# Substitutions in a minibinder against an AsnC/Lrp protein

The target is a *Mesorhizobium* protein containing the ligand-binding domain of AsnC/Lrp transcription regulators. The site spans a strand, a neighboring helical surface and adjoining loops.

Target sequence: MDDLDRSVDPTSLGKSLTVVVTVELDREHLDVLSAFKRAMQAAKEVTQCYMVTGDADFVLILAIEDLDAFDVFVKTKLFTDPSVRKFKSMITLDRVKTEPRITE

Starting minibinder, 70 residues: GPNGPSTIFVAMEVEKQKDLSGRLRPKVTLVVHADPNSPRDLRIAARARAAAAKFREFAADYRRRWEALQ

Predicted complex (target, then binder):
């Protein structure tokens, strides 16, 4: 079925790839969480950011043009950030279900 | 449909850890769960293979250029 829904669609805005990223921060400094939250709030690629229970500290949902743009995001926001100890990136293959307004 | 999407899982994990000399270095691990006999949709399989190829390229770059990216 052709999806002509006029709700915001990341692919219609020139962003065609969704990537799920989990992030673990170096917890030696208390300000690390607040600084990371601000950085993710400011990053245009990040459409959702959740602080979660479990081994990871955050889950990010990214909307990006392609994997080369994803590489730039990783290098500039995660890999070179000294507070980021570990991250895991997962390419989405199928959008099984989403809602038009998926943020609070 | 009712069986859900055929999923080929491709992930790249980066963890900063100390090597045997005590230097901080990235450990980059690729997790590729691709079963060419599992998914029925050739477009999904092609996307997963392309993503895996890109992640292999990125992982090699990160391992090679860690200090230059600091």
């Amino acid at each position: 079925m052709d999806d002509l829904d006029r709700s915001v669609d990341p692919t219609s805005l020139g962003k065609s790839l969704t990537v799920v990223v989990t992030v673990e921060l170096d917890r030696e400094h208390l300000d690390v969480l607040s600084a990371f939250k601000r950085a993710m709030q400011a990053a245009k690629e990040v459409t959702q950011c959740y602080m979660v229970t479990g081994d990871a500290d955050f889950v990010l949902i990214l909307a990006i043009e392609d994997l080369d743009a994803f590489d730039v995001f990783v290098k500039t926001k995660l890999f070179t950030d000294p507070s980021v100890r570990k991250f895991k990136s997962m390419i989405t293959l199928d959008r099984v279900k989403t809602e038009p307004r998926i943020t609070e | 449909g009712p069986n859900g999407p055929s999923t080929i899982f491709v992930a790249m994990e980066v963890e900063k850890q100390k090597d045997l000399s005590g230097r901080l270095r990235p450990k980059v691990t690729l997790v590729v769960h691709a079963d060419p006999n599992s998914p029925r949709d050739l477009r999904i399989a092609a996307r997963a293979r392309a993503a895996a190829a890109k992640f292999r390229e990125f992982a090699a770059d990160y391992r090679r250029r860690w200090e230059a990216l600091q």

Every structure and binding outcome here is a prediction, with no measurement behind it. Each mutant is ranked against the parent, the best design so far.

## 1. E15W

On the binder's first strand, E15 forms a salt bridge with target R85 and touches K86. If I introduce E15W, does predicted binding go down?

No, it goes up, and this mutant becomes the parent. W15 lies against target R85 and K86, whose long side chains may suit a broad ring. Contacts also change elsewhere, including a new salt bridge from binder R40 to target D94, so the gain may not be local.

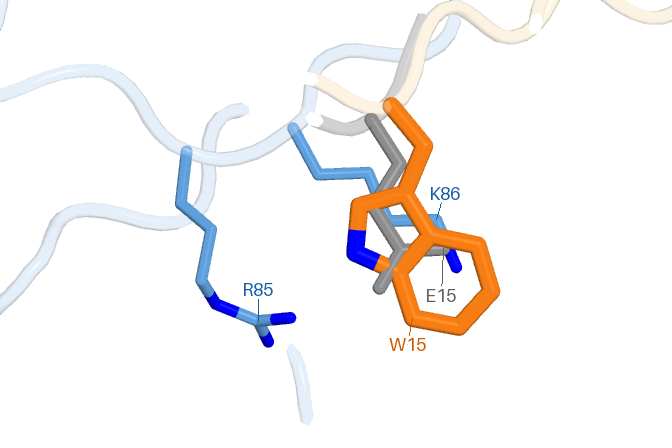
E15W beside target R85 and K86, with the old side chain gray, the new one orange and target residues blue. Throughout, dashed lines are the polar contacts of just the one model drawn; the text follows the consensus of the predictions, so the two can differ.

## 2. G22K

Binder G22 sits in a loop with no lasting target contact. Is G22K bad news for predicted binding?

It is neither good nor bad, and the parent stays. K22 also finds no steady partner, which probably explains the tie.

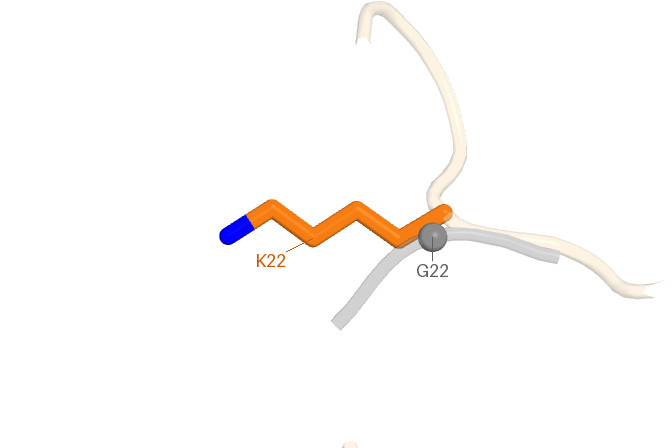
G22K, with no target residue close enough to draw.

## 3. F58H

F58, on the binder's helix, rests against target L67 and D71. What does F58H do to binding?

It greatly weakens predicted binding, so the parent stays. No reliable bound arrangement emerges, but the smaller, more polar histidine plausibly fits poorly against the target's helix.

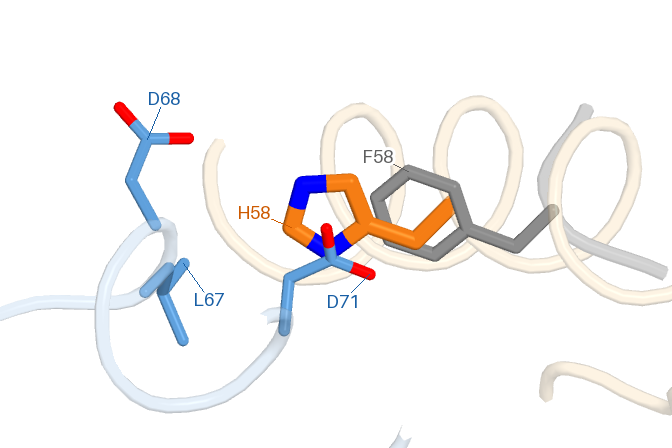
F58H with target L67, D68 and D71.

## 4. K16L

Binder loop residue K16 hydrogen-bonds to the backbone of target L78, F79, D81 and V84, while its own backbone pairs with R85. Does K16L tighten or loosen the modelled complex?

It loosens it severely and is dropped. The binder can no longer be placed with confidence, probably because leucine lacks the amino group that anchors lysine among backbone carbonyls.

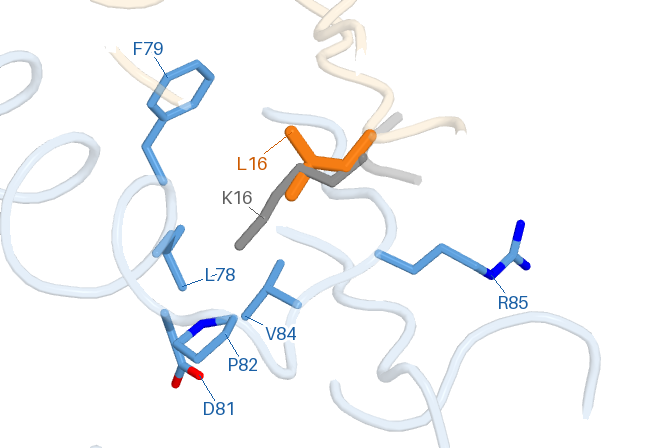
K16L with target L78, F79, D81, P82, V84 and R85.

## 5. P26A

P26, on the binder's second strand, has no persistent target contact in this parent. How would binding shift with P26A?

It is predicted to strengthen, and the substitution carries forward. A26 makes no steady contact either, and binder E13 stops resting against target K86, so contacts do not explain the gain. Alanine may simply suit a strand better than proline.

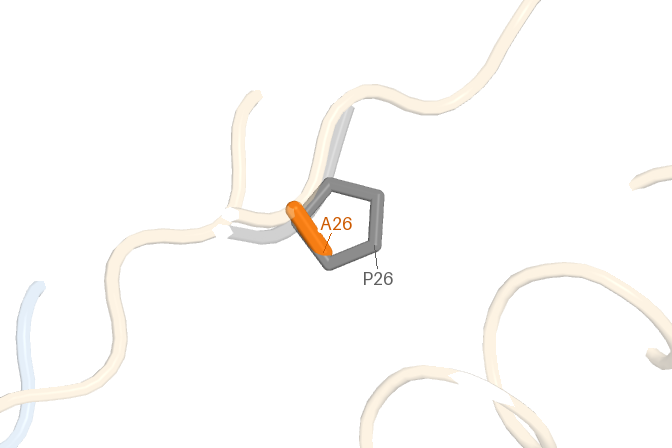
P26A, with no target residue within drawing range.

## 6. F55G

Binder helix residue F55 nestles against target F70 and I91. If I introduce F55G, does predicted binding go down?

Yes, it drops, and the parent stays. Glycine loses these contacts, while binder I44 and A48 let go of target D94 and L93, respectively. Removing the ring probably leaves a hydrophobic gap, and glycine may also destabilize the helix.

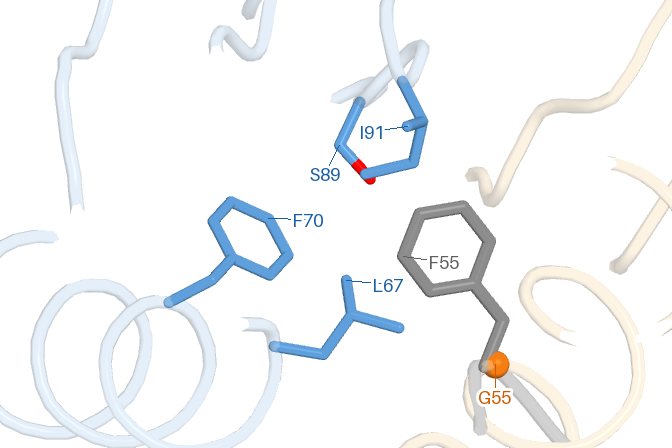
F55G with target L67, F70, S89 and I91.

## 7. M12Q

M12, on the binder's first strand, pairs backbone to backbone with target S89. Is M12Q bad news for predicted binding?

Yes, very bad, and the parent stays. Q12 keeps the pairing and adds hydrogen bonding to S89, while binder R65 loses target F79. These contacts hardly explain so large a drop, but the position may need a nonpolar side chain.

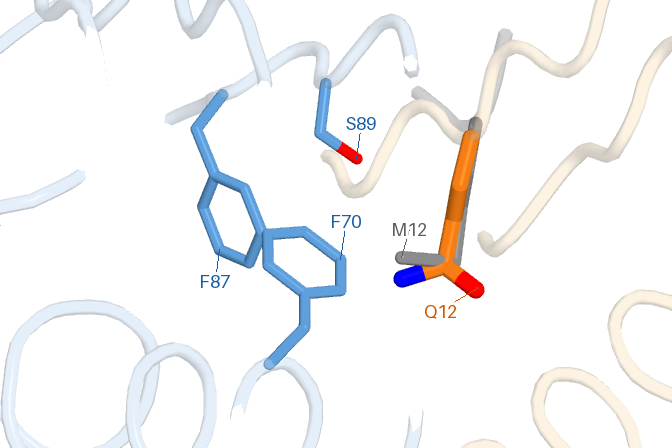
M12Q with target F70, F87 and S89.

## 8. R65L

Binder helix residue R65 touches target F79 and K75, bringing positive charges together. What does R65L do to binding?

It strengthens predicted binding and joins the parent. L65 keeps the F79 contact, although binder I44 and A48 lose target D94 and L93. Leucine likely relieves repulsion from K75 while still covering the aromatic ring.

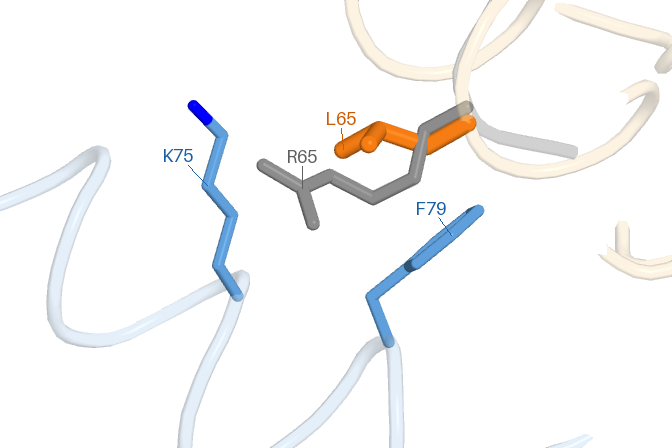
R65L with target K75 and F79.

## 9. W15E

Binder strand residue W15 now leans only on target K86. Does the reversal W15E tighten or loosen the modelled complex?

Neither; it ranks about the same, and the parent keeps W15. E15 touches K86 and regains its salt bridge with target R85, while binder K18 gains one with target D26. These may offset the lost ring, and tryptophan's earlier advantage seems to depend on the surrounding sequence.

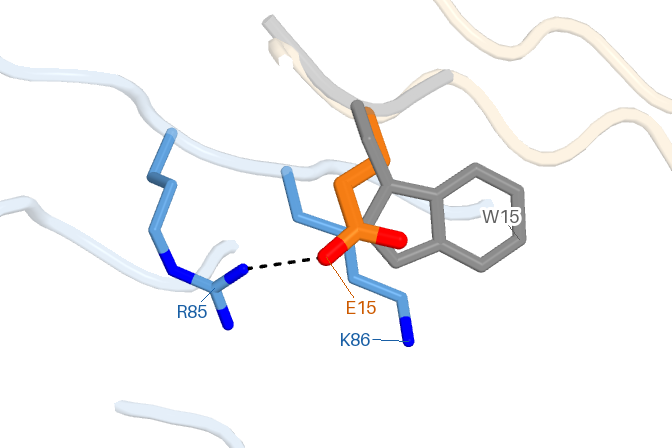
W15E with target R85 and K86.

## 10. K54N

K54, on the binder's helix, lies against target L67 and forms a salt bridge with D68. How would binding shift with K54N?

It is predicted to weaken sharply, so the parent stays. The binder shifts position, N54 hydrogen-bonds to target K75, and contacts with target M90, L93 and D94 are lost elsewhere. Lysine's reach and charge probably help hold the helix in register.

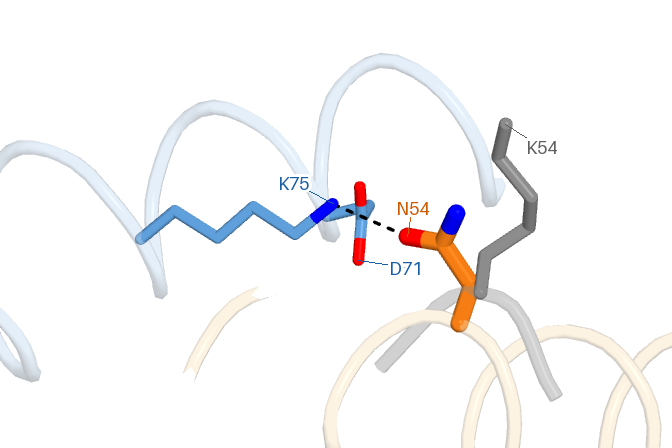
K54N with target D71 and K75, the old binder laid onto the new pose.

## 11. V10P

V10, on the binder's first strand, touches target I91. If I introduce V10P, does predicted binding go down?

Yes, it drops, and the parent stays. P10 still touches I91, but binder I8 loses target L93, and binder F9 moves from target M90 to L93. Proline, with its constrained backbone and missing amide hydrogen, likely distorts the strand.

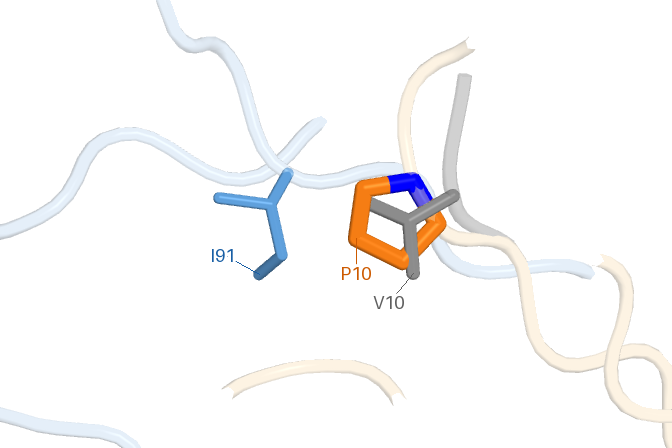
V10P with target I91.

## 12. M12D

Binder M12 still pairs its backbone with target S89. Is M12D bad news for predicted binding?

Yes, the loss is large, and methionine stays. D12 preserves the pairing, though binder V10 loses target I91. Glutamine and aspartate both fare badly with the backbone bond intact, suggesting that this position disfavors polar side chains.

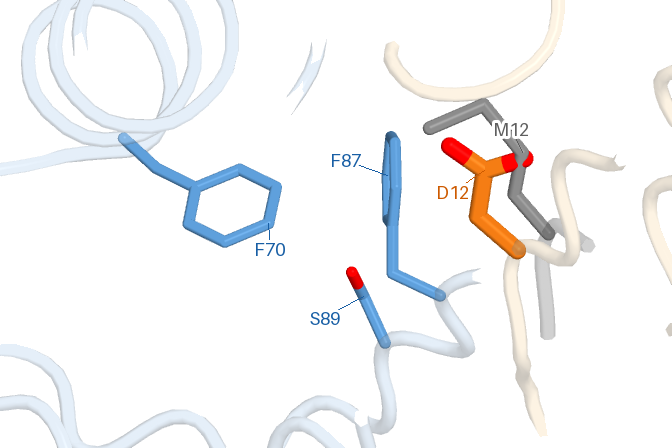
M12D with target F70, F87 and S89.

## 13. F58M

Binder helix residue F58 contacts target L67 and D71. What does F58M do to binding?

Nothing notable; predicted binding holds steady, and the parent stays. M58 meets target F70 and D71, while binder F9 loses target M90. Set beside histidine's result, this suggests that nonpolar bulk matters more here than a ring.

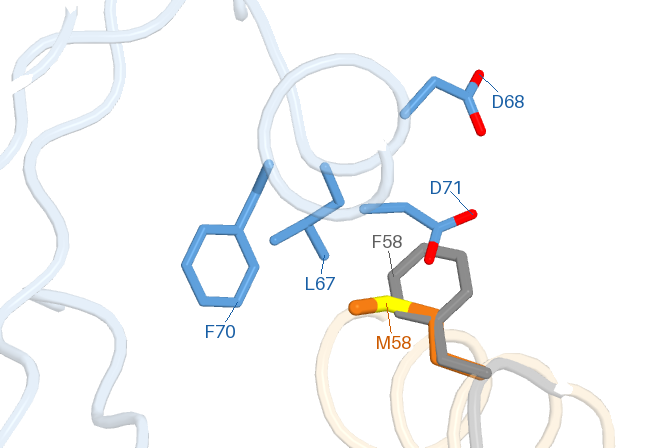
F58M with target L67, D68, F70 and D71.

## 14. I8R

I8, early in the binder's first strand, sits against target L93. Does I8R tighten or loosen the modelled complex?

It loosens it, and the parent stays. R8 only grazes L93, although binder V10 gains a backbone bond with target I91 and binder M12 meets target F70. Charged arginine is probably a poorer partner for leucine than isoleucine is.

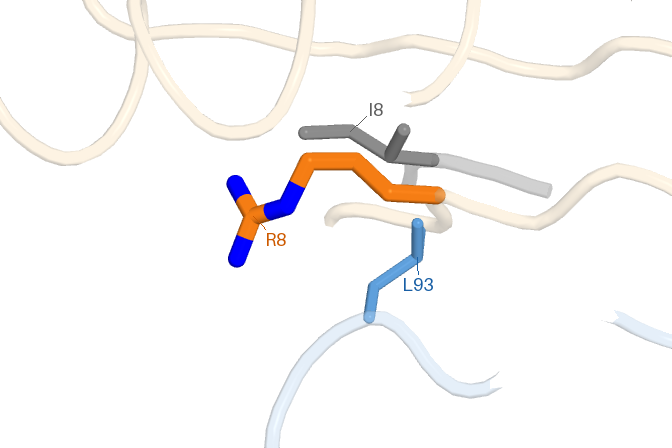
I8R with target L93.

## 15. E13W

Binder strand residue E13 forms a salt bridge with target K86 and touches K88. How would binding shift with E13W?

It is expected to weaken, so the parent stays. W13 lies against both lysines without the salt bridge, and among other changes binder Y62 loses target F79. Negative charge likely suits this positive patch better than bulk.

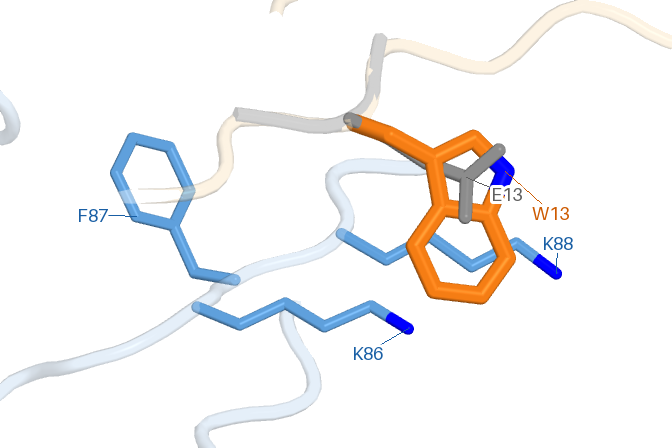
E13W with target K86, F87 and K88.

## 16. V14D

Binder strand residue V14 rests against target F87 and pairs with its backbone. If I introduce V14D, does predicted binding go down?

Yes, it drops steeply, and the parent stays. D14 keeps those contacts, while changes elsewhere again separate binder Y62 from target F79. The likely cost is burying a charge beside phenylalanine.

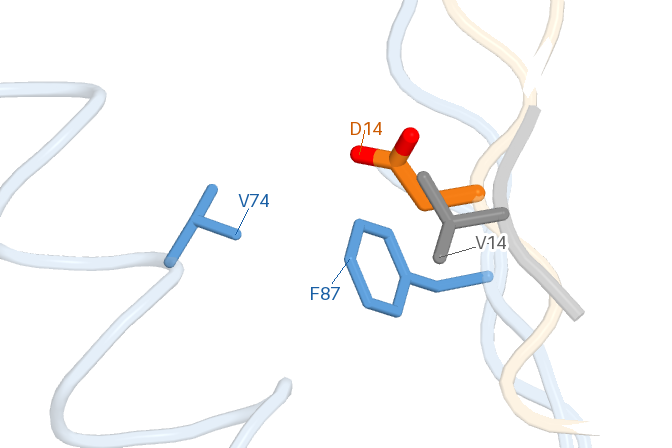
V14D with target V74 and F87.

## What this target wants

The best design carries E15W/P26A/R65L and is predicted to bind far better than the start.

Final sequence: GPNGPSTIFVAMEVWKQKDLSGRLRAKVTLVVHADPNSPRDLRIAARARAAAAKFREFAADYRRLWEALQ

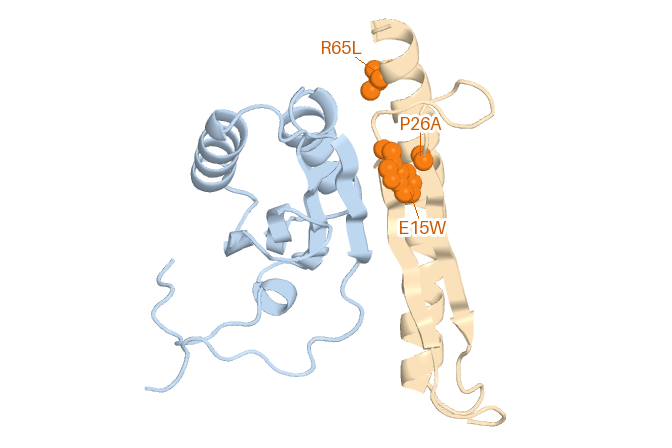
The final complex, with the target pale blue, the binder pale orange and side chains that differ from the start as orange spheres.

The predictions favor a binder strand that pairs with the target's strand, with nonpolar side chains at binder positions 8, 10, 12 and 14 and glutamate at 13 facing target K86. Binder position 15 accepts tryptophan or glutamate in the final background, while K16 supplies an amino group to the target's backbone.

On the binder's helix, they favor lysine at 54 for target D68, bulky nonpolar residues at 55 and 58, and leucine at 65 against target F79. They disfavor proline at binder positions 10 and 26, polar replacements at 8, 12, 14 and 58, glycine at 55, loss of the lysine at 16 or 54, and arginine at 65 beside target K75.